# Refining a helical minibinder against an AAA+ ATPase domain-containing protein

The binder covered a patch of helices and connecting loops near the C-terminal end of the target sequence, from an AAA+ ATPase domain-containing protein. On this surface, nonpolar side chains lay among charged and polar ones.

Target sequence: MPSFDDILGQERAVGVLRRALGSGRLHHAWIFHGPAGVGKRTTAEAFAALLLDPTAAPNLAGELQVDPGSAAQRLLSAGSHPDLHVVNKELAEFSRDDGTRRGKQRSIPIEVVREFLIEPATRSAGDGAAGARARRVFIVDEAHLMQGPSANAALKILEEPPAGVVFILITDDESALLPTIRSRCQRVAFTPLDGAAMRAWMQASGLQLDPAQEAWLLEFADGSPGRVATALETGLYEWAGVVEPMLAQFERGRSPEALGQTISSLVDAWAKAEVEKKDNASKDIANKAGADHMFNLLANWARRRLRAAAERGADTGPAAAAVDAIDDAQRRLETNVNMTLVFDGLAARLGS

Starting minibinder, 94 residues: MSELKKILEKILYKLISMLVQMYGKDPDQLKELRKIIQKIIEVVENGADPDEIEELLDEIEEFLERYGDYDEELAEEILEDIKEYREKEKEEEE

A model of the two together, with the target as the first chain:
Amino acid sequence: MPSFDDILGQERAVGVLRRALGSGRLHHAWIFHGPAGVGKRTTAEAFAALLLDPTAAPNLAGELQVDPGSAAQRLLSAGSHPDLHVVNKELAEFSRDDGTRRGKQRSIPIEVVREFLIEPATRSAGDGAAGARARRVFIVDEAHLMQGPSANAALKILEEPPAGVVFILITDDESALLPTIRSRCQRVAFTPLDGAAMRAWMQASGLQLDPAQEAWLLEFADGSPGRVATALETGLYEWAGVVEPMLAQFERGRSPEALGQTISSLVDAWAKAEVEKKDNASKDIANKAGADHMFNLLANWARRRLRAAAERGADTGPAAAAVDAIDDAQRRLETNVNMTLVFDGLAARLGS
Amino acid sequence: MSELKKILEKILYKLISMLVQMYGKDPDQLKELRKIIQKIIEVVENGADPDEIEELLDEIEEFLERYGDYDEELAEEILEDIKEYREKEKEEEE
């Protein structure tokens, strides 16, 4: 399991959690909010490890530490601790409800909240480890995906929490949570990592990159280690080497004719490779994931263009229009429009 | 002119497929292929002298001779497209 000492660039957030652990007044519900991929989930896991482990005791500085060989830490590291529950949209596939299992996994449906949050939280069996600060911990990942009925069901348990149960809600969109949920939770802000923290994270991860790739990744990541990891897994730097020179032609008043098909060819080839890696993989799901990666690349280009225009005091209208065009294309793909048509339409719109 | 450009586009999209398949392999081979792809994109978009295009086709052939074993079927398809390009270009000169 990660420890607080492993969390880079979130000293304020970790400090809030350390103070809460030391005070003896532990909130039953927490919101970890901030950009995706900046350590919210890792910090929630580290916090849960301290809450669930009866060996957690202050060091000389007064900061809680665990025995890394404890029974609790072994179970947590194996992903088998019976009192740590992670609730996410992917649990829909394991729901007792057939309609929920067949869904698109774009939200956390009420059936997931009932079956995997409320029922386990209210179960009286199992008292947790004697001396632990919490009996059970629930991490709700992407908590903003709880829709109206789901959010209202979760609110009820947050209003009357079972003894010894701690809830940690993770979101990159705090404003989408019900105000009543927010009022019941201690909020902890996470921020983008600065350049020094990002480089420290990359070094700790053992990444060996040439300088051009490293520079591109640091700029693309915008303070998010999760974006670096995704870009490396996807091969997004290689896609950028193909696509970004074509995009630069728009800045020179030119419209590359091959852009739409080039983008479609990249996404299609990537999706085919992904399907070959996994049993029972869906090409449609892989195409959608690949398109999302491509939109991240395009959005990064458009934001760089906007930022550069603003810094030079130039007209920002074309760059802002590019941002809007990319957002619209992404929405069109969500309505099941053919991917090639979406990218061809985007290329045409960027050239107008 | 439109026929020659379409042949180059076929070569481009097959090289893109190869780039994706090679990801995670030898970084020097990947970097070389990326540069070849950038050159053929420039030719497709902006045109080039016939001598410059011939040099690019030679570069592609040399790359495939060294690394085509990775995907022999795709490499052969690209080589056939290069042959098609050269035959079509010769017909247009006459």

All complexes were computer models, and the binding outcomes drawn from them were predictions rather than measurements. Each step made replacements in the binder, starting from the best design so far.

## Step 1: K5A, Y13F, I41V

In the binder's first helix, K5 formed a salt bridge with target E257, and Y13 rested against target Q261. In the second helix, I41 touched target V242 and M246.

Predicted binding was greatly reduced, and the starting design was kept. The variant could not be placed reliably on the target. Losing a charge pair, a hydroxyl or some nonpolar bulk could each have contributed.

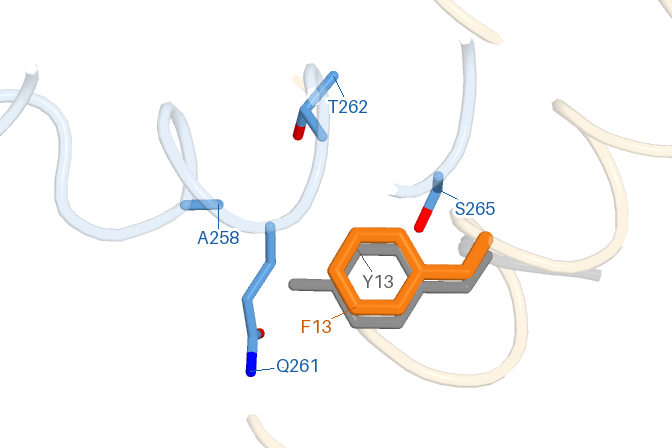
Y13F near target A258, Q261, T262 and S265, with the old side chain gray, the new one orange and target residues blue. In every panel, a dashed line is a polar contact in that particular model; the text counts only contacts that most of the models share.

## Step 2: L30K, R34A, Q38E

All three positions lay in the second helix. L30 touched target E238, R34 paired with that glutamate and touched target G241, and Q38 hydrogen-bonded to the G241 backbone.

This variant ranked far lower and was dropped. No dependable complex emerged. Removing the arginine while adding an acid near target E238 may have been unfavorable, though the effects were not separated.

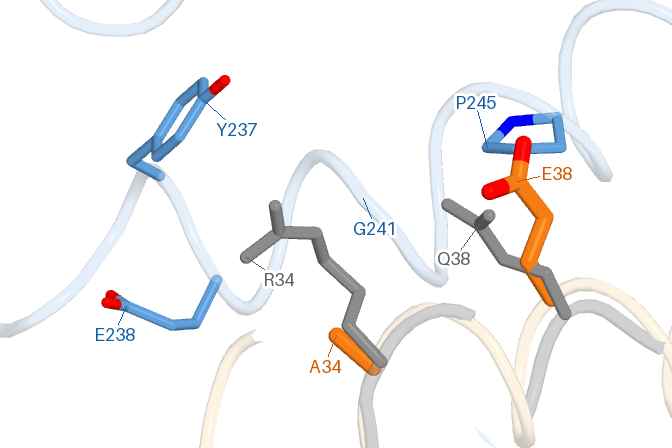
R34A and Q38E beside target Y237, E238, G241 and P245.

## Step 3: I16V

I16, in the first helix, lay against target S265 and L266. Valine kept its branched shape with one carbon fewer.

The replacement was predicted to be advantageous and was carried forward. V16 touched the same residues, so the contacts did not explain the gain.

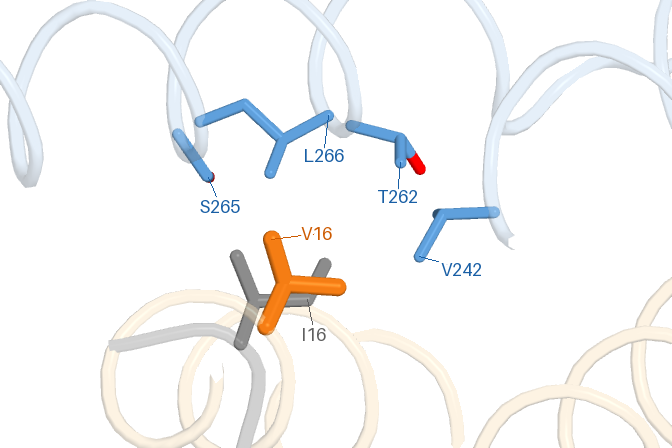
I16V among target V242, T262, S265 and L266.

## Step 4: S17N, Y23L, E45I

S17 in the first helix grazed target S265 and A269. Y23, in the following loop, hydrogen-bonded to the backbone of target L232 and touched G235 and E238. E45 in the second helix met target Q249 and P256 and hydrogen-bonded to the backbone of E257 and A258.

The set was predicted to be severely damaging and was discarded. The binder's placement became uncertain. Neither leucine nor isoleucine could make those side-chain hydrogen bonds, one possible reason among several.

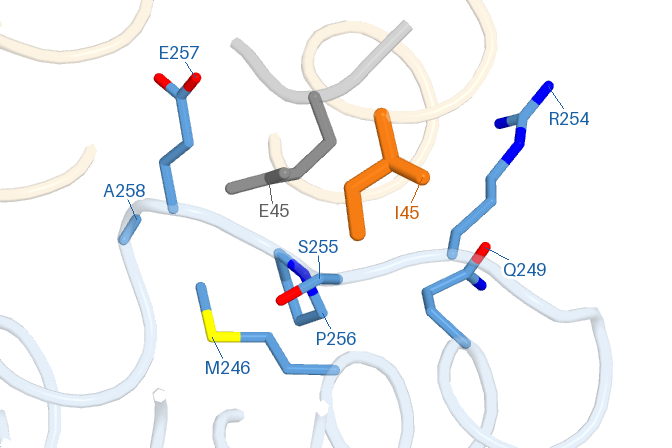
E45I near target M246, Q249, P256, E257 and A258.

## Step 5: R34M

In the best design so far, R34 reached from the second helix to form a salt bridge with target E238.

With methionine there, predicted binding improved, and the replacement was kept. M34 lay against target E238, G241 and V242. A flexible nonpolar chain apparently suited this spot better than a charge pair, which often contributes little when exposed to water.

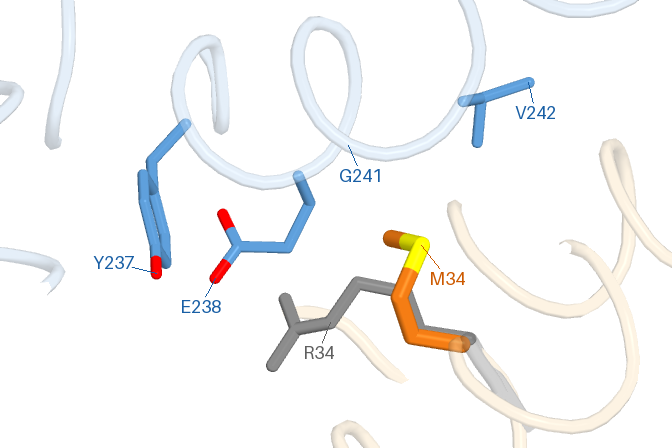
R34M beside target Y237, E238, G241 and V242.

## Step 6: L12F

L12, in the first helix, made only glancing contact with target A258 and T262.

The variant ranked far lower, so leucine stayed. With no trustworthy complex, new contacts could not be assigned. The rigid ring may have needed more room than the interface or the binder's own fold allowed.

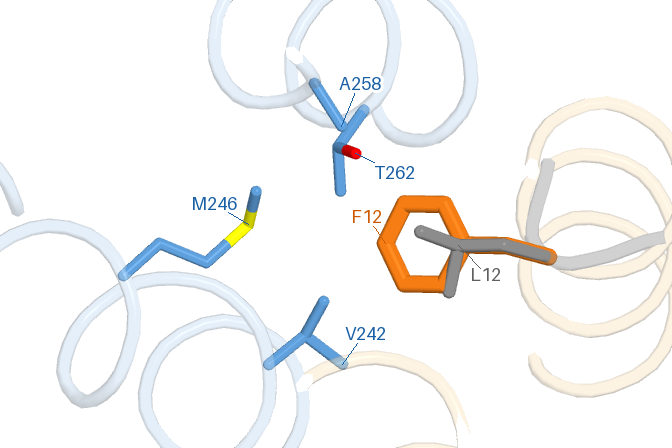
L12F laid onto the earlier design's pose, near target V242, M246, A258 and T262.

## Step 7: E9I, I41L, E45F

E9 in the first helix sat close to the like charge of target E257. In the second helix, I41 touched target V242 and M246, and E45 touched target P256.

Predicted binding was sharply reduced, and the set was dropped. The model gave no clear binding arrangement. Any relief of charge repulsion was apparently outweighed, perhaps by altered branching at binder position 41, but no replacement was isolated.

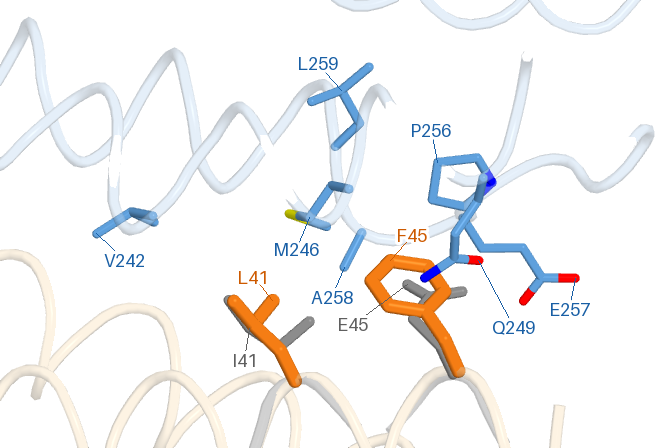
E45F and I41L laid onto the earlier design's pose, near target V242, M246, Q249 and P256.

## Step 8: L19M

L19, late in the first helix, only brushed target E238 and V242.

Methionine was predicted to be tolerated, with no clear gain, and was not adopted. M19 made fuller contact with both residues, while binder V16 lost contact with target S265. These changes may have offset each other.

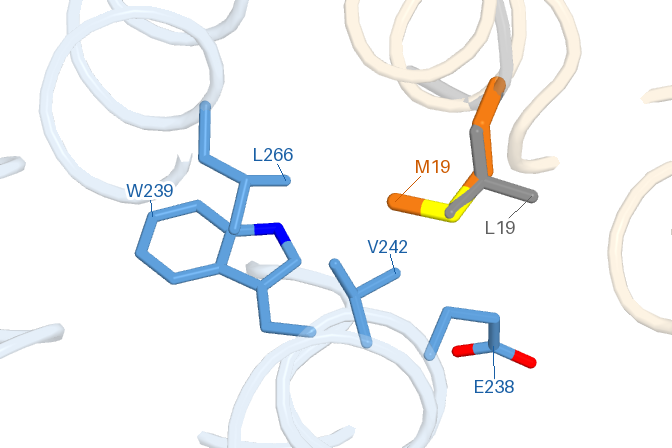
L19M beside target E238, W239, V242 and L266.

## Step 9: S17T, L19M, E45F

In the first helix, S17 lightly touched target S265 and A269, as L19 did target E238 and V242. E45 in the second helix rested on target P256.

The combination ranked higher and became the best design so far. T17 settled against target A269, M19 against E238 and V242, and F45 against M246, Q249 and P256. Binder V16 traded target S265 for V242, which binder M34 and I37 no longer touched.

Broader nonpolar packing was a plausible reason. Because L19M alone had made little difference, the gain probably involved S17T, E45F or their interplay with it. E45F had also appeared in step 7, suggesting that the loss there depended on its companions.

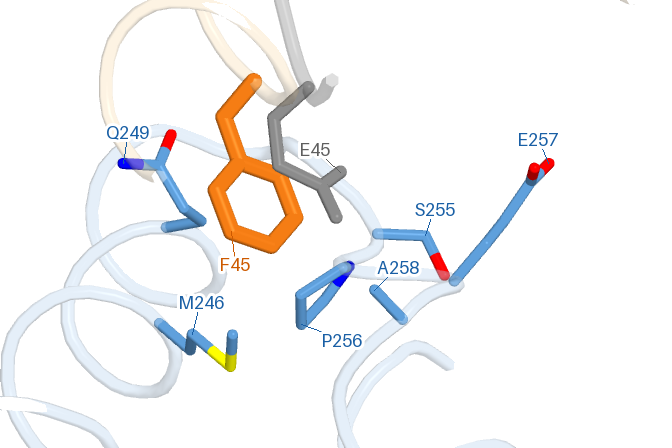
E45F near target M246, Q249, P256 and A258.

## Step 10: Y23W

The binder's loop residue Y23 hydrogen-bonded to the backbone of target L232 and lay against L232, T234, G235 and E238.

Predicted binding was reduced, and tyrosine was retained. W23 added contact with target E233 but hydrogen-bonded to E238 in place of L232, and binder K31 lost its salt bridge with target D210. The extra surface apparently did not repay those losses.

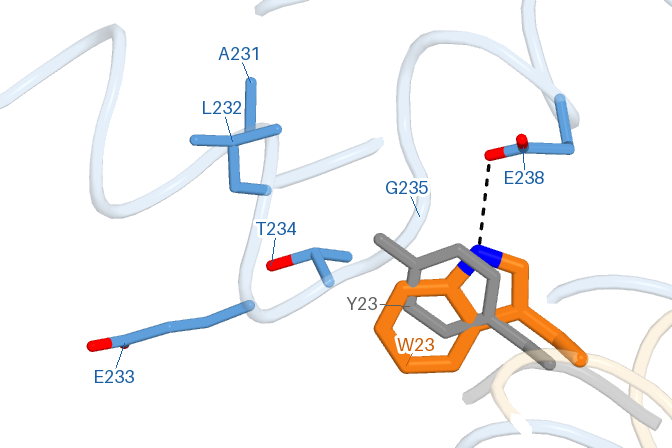
Y23W beside target L232, E233, T234, G235 and E238.

## Step 11: E9D, L12W, K31L

In the first helix, E9 touched target A258 near the acidic E257, and L12 skimmed target M246 and T262. K31 in the second helix paired with target D210.

Together these replacements were predicted to be highly damaging, and none was kept. The complex was too uncertain to interpret. A bulky ring at binder position 12 echoed step 6, although the shorter acid or the removed lysine could also have mattered.

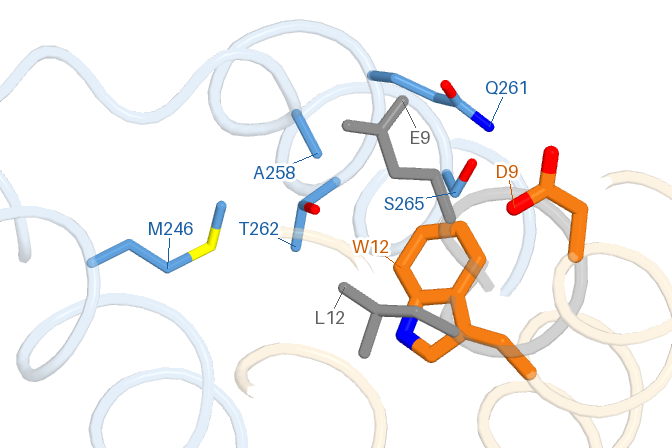
L12W and E9D near target M246, A258, Q261, T262 and S265.

## Step 12: K83E

K83, in the binder's fourth helix, had no consistent contact with the target.

Reversing its charge left predicted binding essentially unchanged, and lysine stayed. E83 made no lasting contact either, probably because the position lay away from the interface.

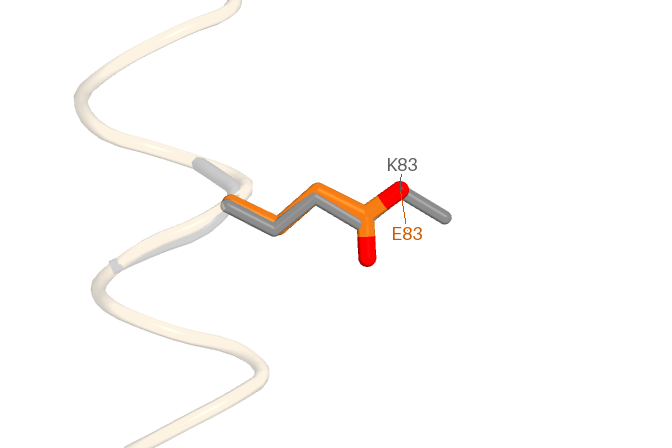
K83E, with no target residue close enough to be drawn.

## Step 13: Y13W

Y13 in the first helix lay across target A258, Q261 and T262.

Tryptophan ranked far lower and was discarded. No reliable placement was found for the binder, possibly because the fused rings were too wide to fit against this target helix.

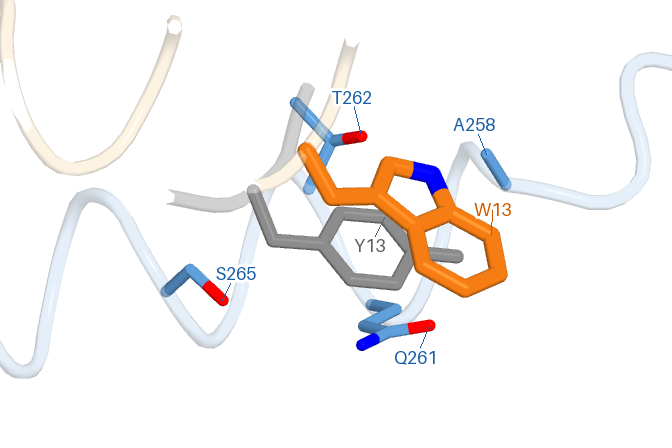
Y13W beside target A258, Q261, T262 and S265.

## Step 14: Y13L

The same tyrosine, touching target A258, Q261 and T262, was replaced with leucine.

This variant ranked about level with the best design so far, which kept Y13. L13 held on to target Q261 and T262 but lost A258. The position therefore seemed to be limited by size without requiring a ring or a hydroxyl.

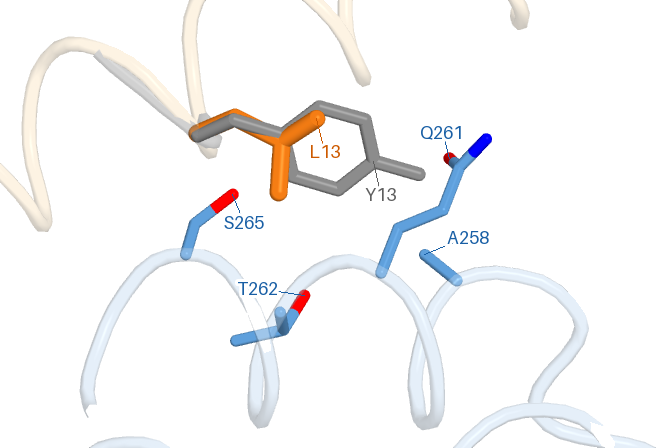
Y13L beside target A258, Q261, T262 and S265.

## Step 15: P27K

P27, at the start of the second helix, made no persistent contact with the target.

The replacement was predicted to be tolerated but was not carried forward. K27 just reached target Q208, probably too lightly to matter.

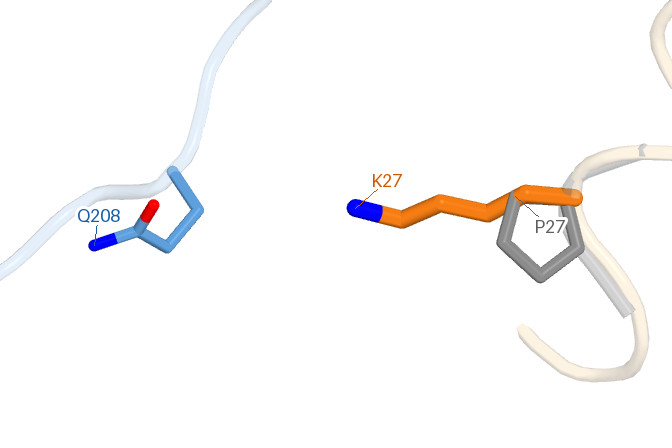
P27K near target Q208.

## The resulting design

The best design overall came from step 9 and carried I16V, S17T, L19M, R34M and E45F. It ranked far higher than the start, and its interface was modeled with confidence.

Final sequence: MSELKKILEKILYKLVTMMVQMYGKDPDQLKELMKIIQKIIEVVFNGADPDEIEELLDEIEEFLERYGDYDEELAEEILEDIKEYREKEKEEEE

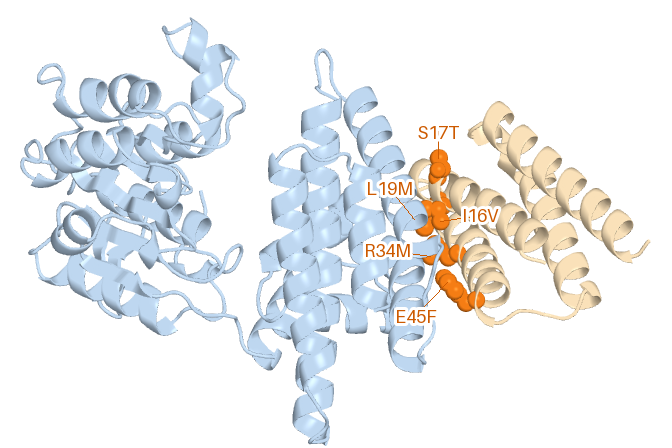
The whole final complex, with the target pale blue, the binder pale orange and side chains that differ from the start as orange spheres.

## What this target wants from a binder

The predictions favored two helices presenting mostly nonpolar side chains to target V242, M246, L266 and A269. On the binder, that meant a small branched valine at position 16 and a flexible methionine at 34. T17, M19 and the aromatic F45 were favored as a group. V20 and I41 also carried the packing, though V20 was never varied and I41 was changed only in combinations.

Around that center, binder position 23 favored tyrosine, with its hydrogen bond to the target L232 backbone, over tryptophan. Binder K5 and K31 supplied positive charges for target E257 and D210, and binder N46 hydrogen-bonded to target R254, but none of these was tested alone.

The clearest thing to avoid was added bulk facing target A258 and T262. Binder position 13 accepted tyrosine or leucine, whereas tryptophan there, or phenylalanine at position 12, greatly reduced predicted binding.